Q: What is the target?

A: A rhodanese domain-containing protein from Galdieria, possibly just one domain of it.

Q: The binder is a nanobody, and both chains are numbered sequentially, without antibody numbering.

Target: MSVEVVPPKEAQKRVQKEGWKFLDVRTTEEYNQGHPSGSRCIPYMIKEGGEMKPNSSFLSEVRKVFQPSDKILISCQSGRRSSMAAKALKEAGYSQVADVDGGFSKWCSEQLDIEK

Starting nanobody: EVQLVESGGGLVQAGDSLRLSCTASGRITSSDAMAWFRQAPGKEREFVSVIALGNGRTDYADSVRGRFSISADSAKNTVYLQMNSLKPEDTAVYYCAVADLGRGYISRYASLYSHWGQGTQVTVSS

In silico complex, binder last:
Amino acid sequence: MSVEVVPPKEAQKRVQKEGWKFLDVRTTEEYNQGHPSGSRCIPYMIKEGGEMKPNSSFLSEVRKVFQPSDKILISCQSGRRSSMAAKALKEAGYSQVADVDGGFSKWCSEQLDIEK
Amino acid sequence: EVQLVESGGGLVQAGDSLRLSCTASGRITSSDAMAWFRQAPGKEREFVSVIALGNGRTDYADSVRGRFSISADSAKNTVYLQMNSLKPEDTAVYYCAVADLGRGYISRYASLYSHWGQGTQVTVSS
């Protein structure tokens, strides 16, 4: 099942103008150092010591904040984590998800709105 | 998009050495980790070794620690697995994988790796 991939400028427009919600799947530490304006953080992976582990609560945490009918943009640092997270959401019944091309790195390089 | 190509597998006798290579095409960065996993007939895929490309941090499964060594050549986008003192129980298909785990982080969990090679067969006869 494929996931739509959109450029950061299109993603910002969808959040600002078209009712899309914004999910950042990076770690809480990454998110707190800076994130796309309007995004919420639910990590796809958890840091434990020097190792990354699966976040076994990822889907349950998403269900607390997002309904299956929501339009959801998903972003990570470079696109690889968010691609995996978007597939997991589609399999869990979230049919309107899109992945932000190039993640937060590209968001910053295009000088889009950031919050801390 | 990243593609991974393994090479260097073969048939050897117990006690021999082999060196596996995994070459990545496409975008690889210092936030990536590259790992080897293996799957023996009738068994589940298991972690072998990992290297974080940003700082060279490594880890190994206990069953291979001291015998296997992972290294990276960033100029060639290639990761190597040097396998010494091979045992029949090392017989498996060896897979290379990559994940964006953040600079300096590693993982033993196969589910976190987004891209996988096709695998290379290593067979160790007694």
């Amino acid at each position: 099942m494929s996931v739509e991939v959109v450029p950061p400028k299109e993603a910002q427009k969808r959040v600002q103008k078209e009712g899309w919600k914004f999910l950042d799947v990076r770690t809480t530490e990454e998110y707190n150092q800076g994130h796309p304006s309007g995004s919420r953080c639910i990590p796809y992976m958890i840091k434990e010591g020097g190792e990354m582990k699966p976040n076994s609560s990822f889907l349950s945490e998403v269900r607390k904040v997002f309904q299956p009918s929501d339009k959801i943009l998903i972003s990570c640092q470079s696109g690889r984590r968010s691609s995996m997270a978007a597939k997991a959401l589609k399999e869990a019944g979230y049919s309107q998800v899109a992945d932000v091309d190039g993640g937060f790195s590209k968001w910053c390089s295009e000088q889009l709105d950031i919050e801390k | 998009e990243v593609q991974l190509v393994e090479s260097g597998g073969g048939l050897v006798q117990a006690g021999d050495s082999l060196r596996l290579s995994c070459t990545a095409s496409g975008r690889i960065t210092s936030s990536d980790a590259m790992a080897w996993f293996r799957q023996a007939p009738g068994k589940e895929r298991e972690f072998v070794s990992v290297i974080a490309l940003g700082n060279g941090r490594t880890d190994y499964a206990d069953s291979v620690r001291g015998r296997f060594s992972i290294s990276a050549d960033s100029a060639k986008n290639t990761v190597y697995l040097q396998m010494n003192s091979l045992k029949p129980e090392d017989t498996a298909v060896y897979y290379c994988a990559v994940a964006d785990l953040g600079r300096g982080y590693i993982s033993r969990y196969a589910s976190l790796y987004s891209h996988w090679g096709q695998g290379t067969q290593v067979t160790v006869s007694s």

Where is the site?

A: It spans the target's strand residues Met45, Lys47 and Glu51 to Pro54, its Cys76 to Gly79 loop, and nearby helices carrying Arg80, Arg81 and Met84. All structures and binding outcomes here are computed, not measured. Each variant edits the nanobody and is compared with the template, the best design so far.

Q: Leu112, in CDR3, packs against the target's Met45, Met52, Lys53 and Pro54. Might Leu112Asp be expected to bind more poorly?

A: Yes, far poorer binding is expected. No reliable pose emerges, probably because a carboxylate is costly to bury against this largely greasy patch.

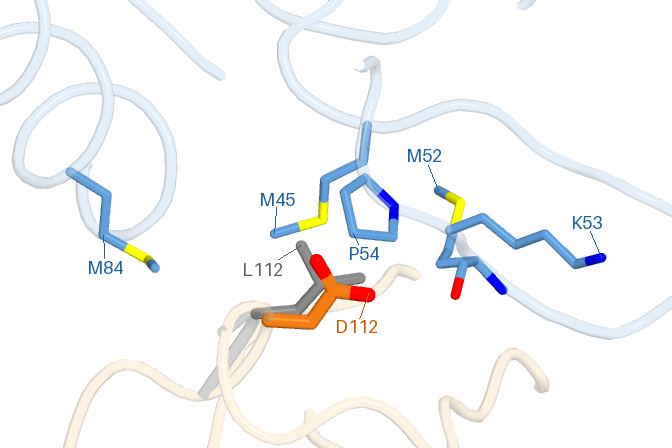
Leu112Asp overlaid on the template's pose near Met45, Met52, Lys53 and Pro54, with the old side chain gray, the new one orange and target residues blue. These views use one predicted model apiece and draw its polar contacts as dashes; the text goes by what most predictions agree on, which may be fewer bonds.

Q: Tyr109, in CDR3, rests on the target's Lys53 and Pro54. Say what Tyr109Glu does to the interaction.

A: Nothing notable; it is predicted to hold. Glu109 keeps only Pro54, and two backbone hydrogen bonds disappear nearby. The ring seems dispensable, and the template stays.

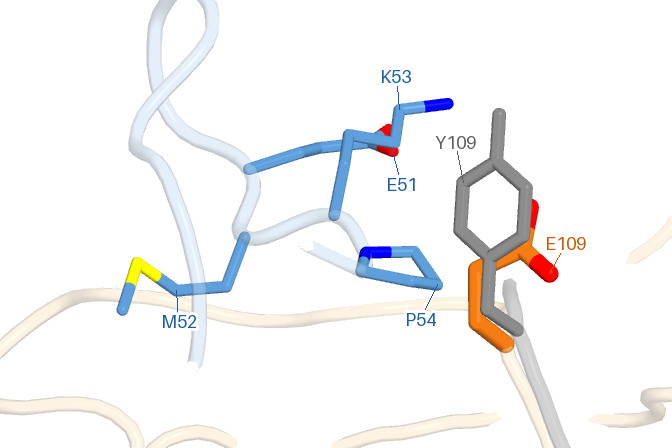
Tyr109Glu beside the target's Lys53 and Pro54.

Q: Asp100, in CDR3, hydrogen-bonds to the target's Ser78 and lies against Arg80. Does Asp100Glu make the binder stickier?

A: Yes, far stickier in prediction, and it becomes the template. Glu100 keeps those contacts, packs against Cys76, Gln77 and Arg81, hydrogen-bonds to the backbone from Gln77 through Arg80, and forms a salt bridge with Arg81. The extra methylene apparently carries the carboxylate into a cradle of backbone NH groups suited to an anion.

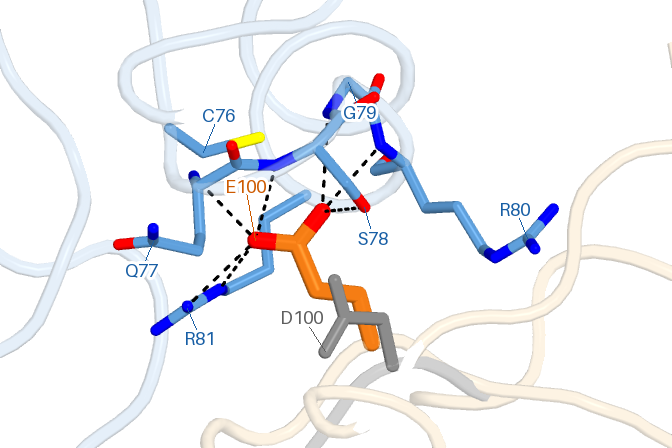
Asp100Glu at the target's Cys76 to Arg81 segment.

Q: Leu101, in CDR3, contacts the target's Met45 and Met52. Imagine a version differing only by Leu101Arg. How would its affinity compare?

A: Predicted affinity is much lower, with no dependable pose. A long, charged side chain presumably suits the methionines poorly.

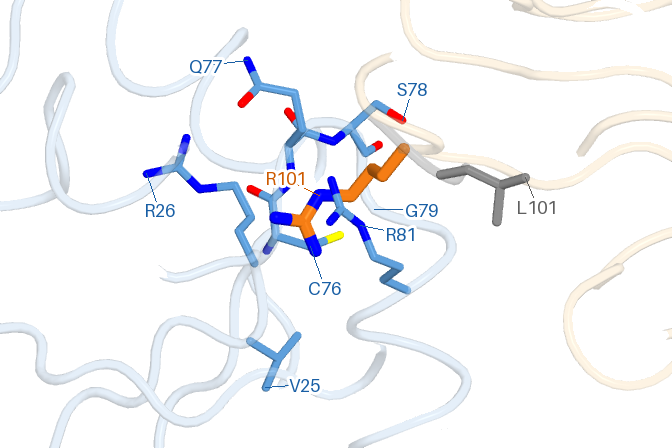
Leu101Arg overlaid on the template's pose near the target's Arg26, Cys76 and Arg81.

Q: Ile28 in CDR1 and Ala99 in CDR3 graze the target's Arg80, while Ser111 in CDR3 brushes Pro54 and Met84. Should Ile28Gly with Ala99Met and Ser111Thr count as a gain of binding?

A: No, a large loss is predicted. Gly28 and Met99 make no lasting contact, and Thr111 brushes only Pro54. The binder's Arg27 loses its backbone bond to Arg80, and Glu100 loses its Cys76 contact and Gln77 bond. The loops may shift, but no single edit can be blamed.

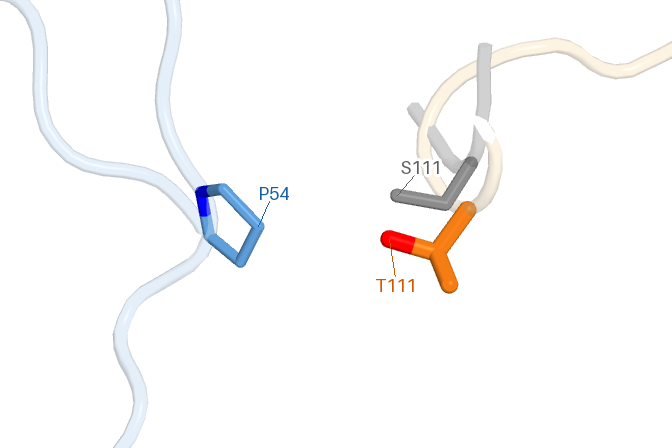
Ser111Thr beside the target's Pro54.

Q: Tyr109 still lies on the target's Lys53 and Pro54. Might Tyr109His bind more poorly?

A: No; binding should be similar, so the template stands. The smaller ring keeps both contacts, again suggesting a tolerant position.

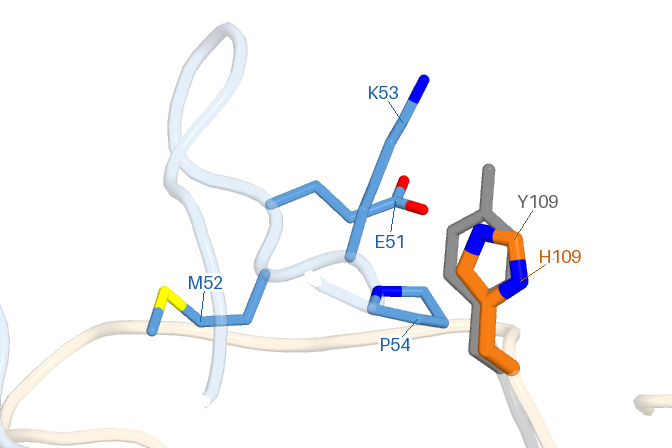
Tyr109His beside the target's Lys53 and Pro54.

Q: Tyr105, in CDR3, sits against the target's Lys47, Gly50 and Met52. Say what Tyr105Trp does to the interaction.

A: It tightens the modelled interaction and is carried forward. Trp105 keeps those contacts and adds Glu51, so the broader ring may help by covering more surface.

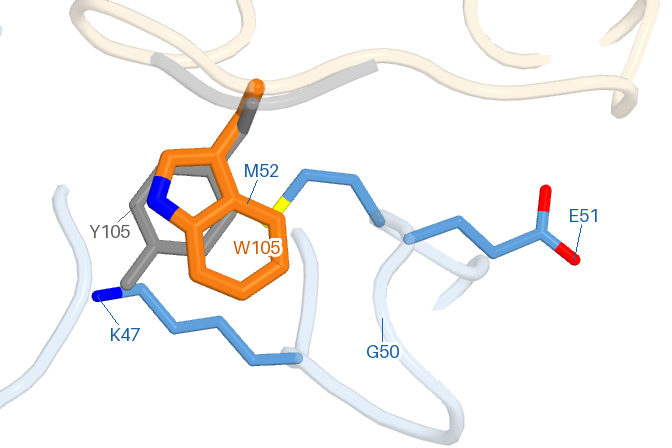
Tyr105Trp against the target's Lys47, Gly50, Glu51 and Met52.

Q: Trp105 covers those four residues, Tyr109 now touches the target's Glu51, Lys53 and Pro54, and Gly54 in the binder's CDR2 has no stable contact. Do Gly54Ser, Trp105Glu and Tyr109Asn together make it stickier?

A: Yes, it is predicted to be stickier, and all three enter the template. Ser54 stays unengaged and Asn109 touches only Pro54. Glu105 packs on Lys47 and Met52 and forms a salt bridge with Lys47, although the binder's Arg57 now sits near that like-charged lysine. The bridge could explain the gain, but no variant isolates it.

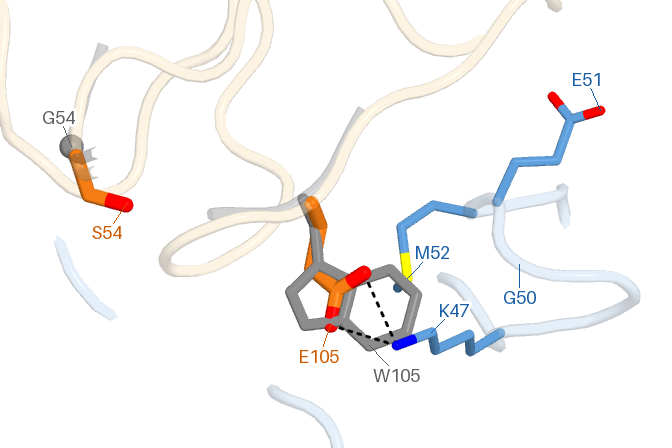
Trp105Glu and Gly54Ser, with the target's Lys47, Gly50, Glu51 and Met52.

Q: Glu100 nestles in the target's Cys76 to Arg81 segment. Imagine only the reversal, Glu100Asp. How would affinity compare?

A: It is expected to be far lower. Asp100 still bonds to Ser78 and pairs with Arg81, but loses the backbone bonds to Gln77, Gly79 and Arg80. Charge without reach appears insufficient.

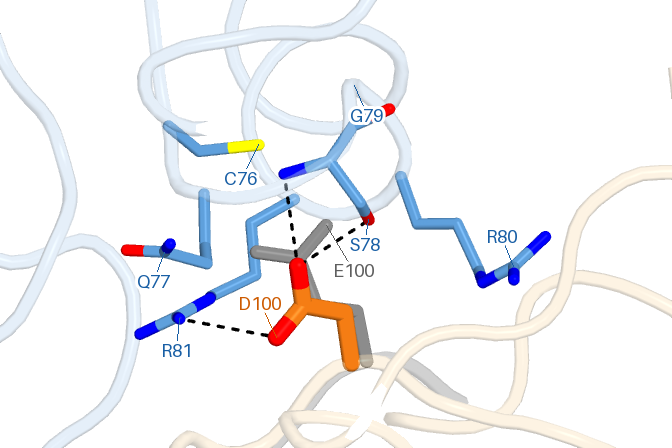
Glu100Asp at the target's Cys76 to Arg81 segment.

Q: Ser31 in CDR1 skims the target's Gln77, Glu100 occupies its cradle, and Asn109 touches Pro54. Is Ser31Asp with Glu100Asp and Asn109Glu a gain-of-binding variant?

A: No, it loses predicted binding. Asp31 still only skims Gln77, while Glu109 gains a salt bridge with Lys53. Asp100 loses its bonds to the loop backbone and nears the target's like-charged Glu30. Given its effect alone, it is the likely cause.

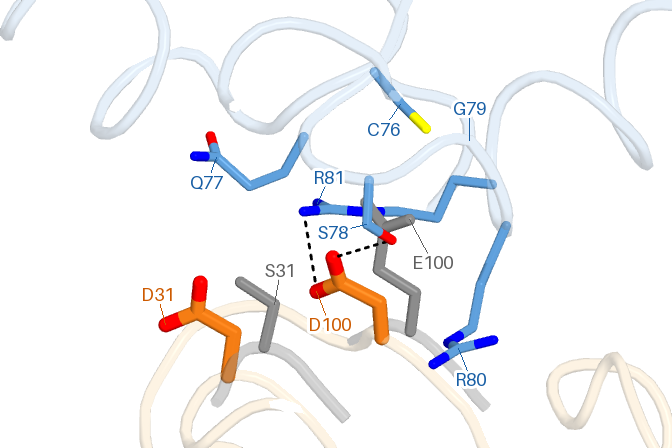
Glu100Asp and Ser31Asp near the target's Gln77, Ser78, Arg80 and Arg81.

Q: Asn109 contacts only the target's Pro54. Might Asn109Gly bind more poorly?

A: No; computed binding is about the same, and Asn109 stays. Gly109 merely grazes Glu51, so a side chain here seems to contribute little.

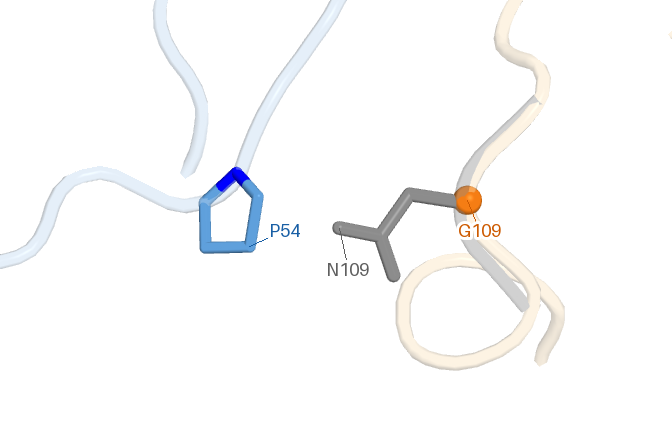
Asn109Gly beside the target's Pro54.

Q: Glu100 bonds to the target's loop backbone and Arg81. Say what Glu100Lys does to the interaction.

A: It is predicted to loosen it greatly, leaving no trustworthy pose. A cation probably fits badly among backbone NH groups and arginines.

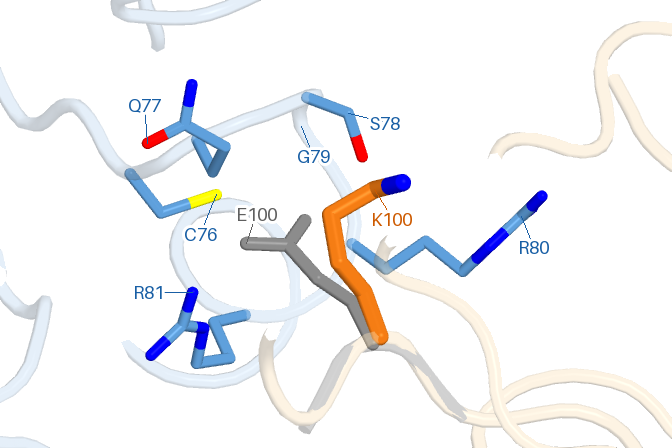
Glu100Lys overlaid on the template's pose at the target's Cys76 to Arg81.

Q: Ser107, in CDR3, touches the target's Met52 and hydrogen-bonds to its backbone. Does Ser107Thr make the binder stickier?

A: No, it should be about equally sticky, so Ser107 remains. Threonine keeps both contacts, presumably because it also has a hydroxyl, though the binder's Arg108 and Asn109 lose some packing.

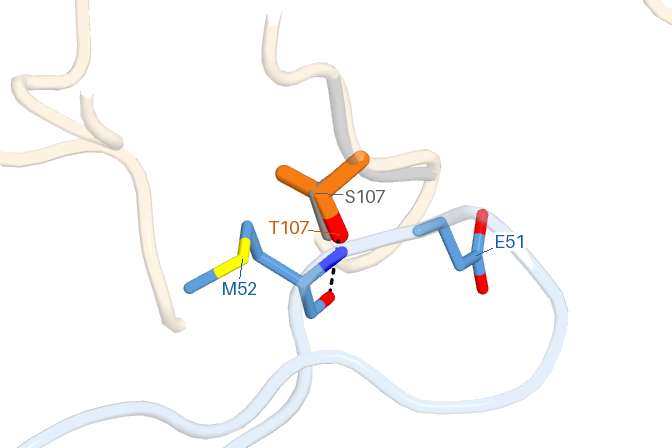
Ser107Thr beside the target's Glu51 and Met52.

Q: Arg57 in CDR2 bonds to the target's Gly50 backbone near Lys47, Gly102 in CDR3 brushes Glu30 and Arg81, and Asn109 meets Pro54. Imagine Arg57Leu, Gly102Ile and Asn109Pro together. How would affinity compare?

A: Modelled affinity is much lower. Leu57 and Pro109 lose contact, while Ile102 packs against Met45, Met52 and Arg81. Glu100 loses its Ser78 packing and backbone bond but gains a bond to the Arg81 backbone. Added bulk or the proline may distort CDR3, though the effects cannot be separated.

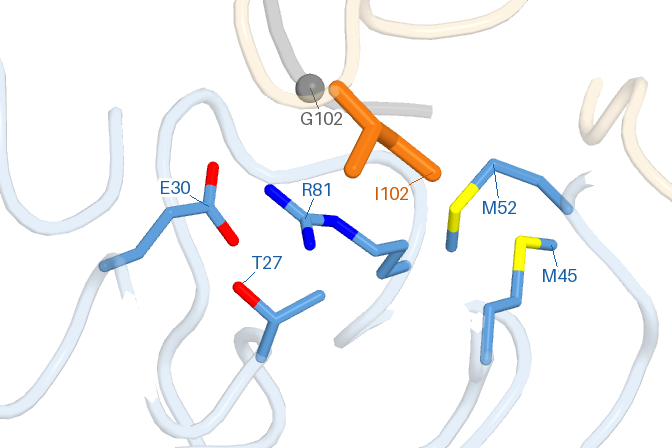
Gly102Ile among the target's Glu30, Met45, Met52 and Arg81.

Q: Glu100 holds the target's loop, Arg108 in CDR3 packs on Glu51 and bonds to it through its own backbone, and Leu112 covers the methionine patch. Should Glu100Gln with Arg108Lys and Leu112Glu be considered a gain?

A: No, a heavy loss is expected, with no credible pose. Neutralizing position 100 and charging position 112 are both plausible causes; Lys108's share is unknown.

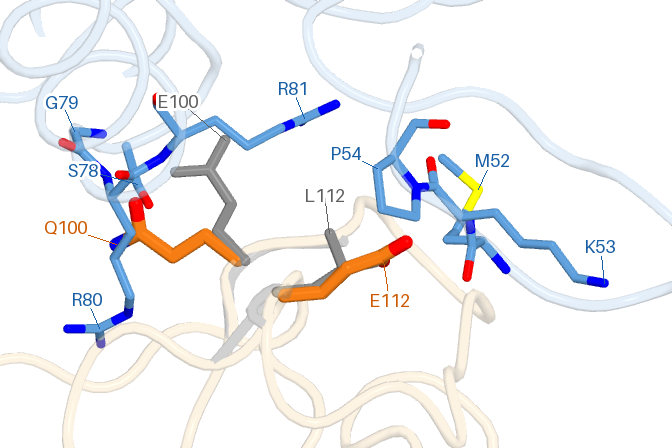
Glu100Gln and Leu112Glu overlaid on the template's pose near the target's Met52, Pro54, Ser78 and Arg81.

Q: Glu100 reaches the target's backbone from Gln77 to Arg80. Might Glu100Ser bind more poorly?

A: Yes, it should bind far more poorly, and its placement is uncertain. Serine lacks both the length and the charge that this pocket seems to need.

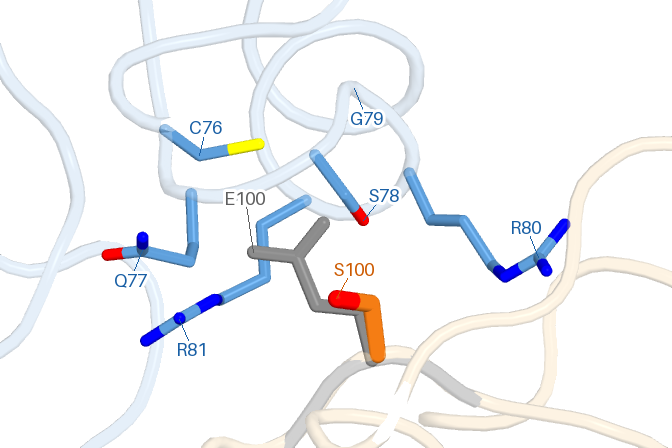
Glu100Ser overlaid on the template's pose at the target's Cys76 to Arg81.

Q: Glu100 pairs with the target's Arg81, Glu105 pairs with Lys47, and Leu112 lies on the methionine patch. Say what Glu100Lys, Glu105Tyr and Leu112Met do together.

A: They sharply loosen the predicted interaction, and no convincing pose remains. Lys100 does that alone, so little can be learned about the other two.

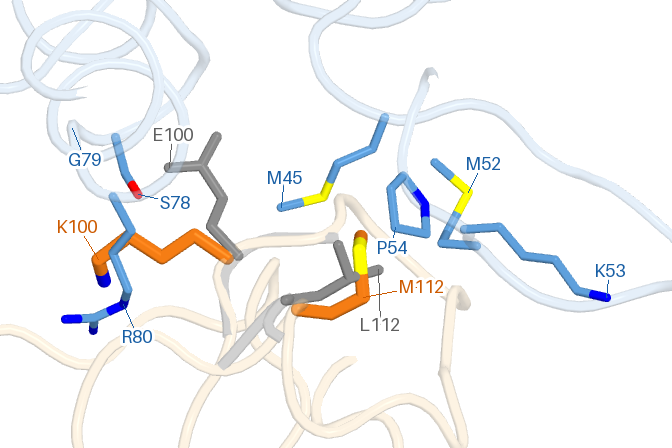
Glu100Lys and Leu112Met overlaid on the template's pose near the target's Met45, Met52, Ser78 and Arg80.

Q: Asp32 in CDR1 forms a salt bridge with the target's Arg80, Leu101 contacts Met45 and Met52, and Gly102 grazes Glu30 and Arg81. Do Asp32Asn, Leu101Ile and Gly102Val make the binder stickier?

A: No, it is expected to be much less sticky, without a reliable pose. The lost charge could matter, as could two beta-branched residues crowding the loop beside Glu100.

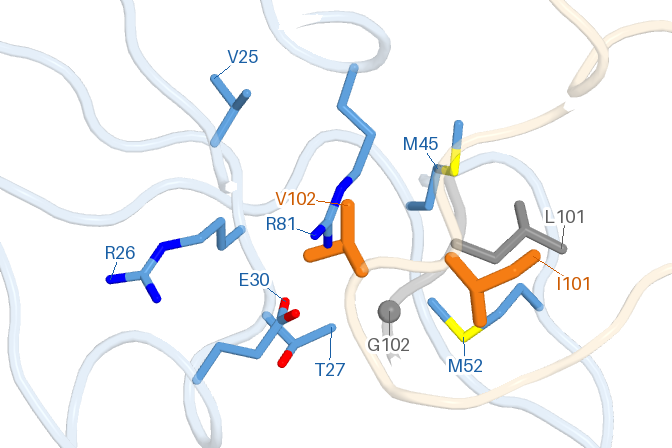
Gly102Val and Leu101Ile overlaid on the template's pose near the target's Glu30, Met45, Met52 and Arg81.

Q: Which design is best overall?

A: The one carrying Gly54Ser, Asp100Glu, Tyr105Glu and Tyr109Asn. It has a confident modelled interface and is predicted to bind far better than the start.

Final nanobody: EVQLVESGGGLVQAGDSLRLSCTASGRITSSDAMAWFRQAPGKEREFVSVIALSNGRTDYADSVRGRFSISADSAKNTVYLQMNSLKPEDTAVYYCAVAELGRGEISRNASLYSHWGQGTQVTVSS

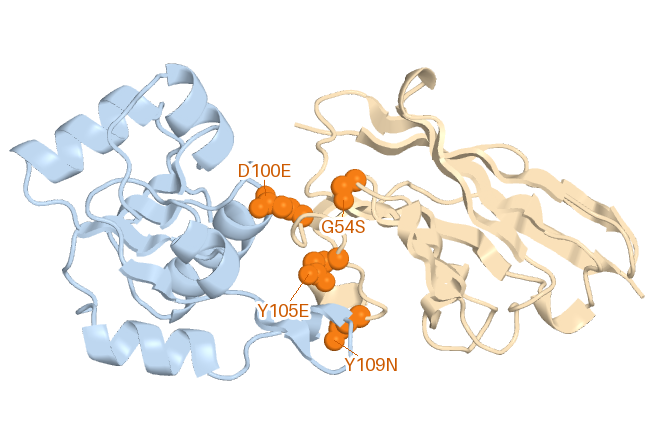
The final complex, with the target pale blue, the binder pale orange and side chains that differ from the start as orange spheres.

Q: What does this target want from a binder?

A: Above all, the predictions favor glutamate at binder position 100, reaching the target's loop backbone and Arg81; aspartate, serine and lysine all fare far worse. They favor leucines at 101 and 112 against the target's Met45 and Met52, where the charged replacements tried are poorly tolerated.

At 105, tryptophan improves on tyrosine, and glutamate pairing with the target's Lys47 features in the best design. Position 107 accepts serine or threonine, and 109 is permissive. Less certainly, since the evidence comes from combined edits, the predictions favor keeping Asp32 opposite the target's Arg80 and avoiding bulk at 102 or proline at 109.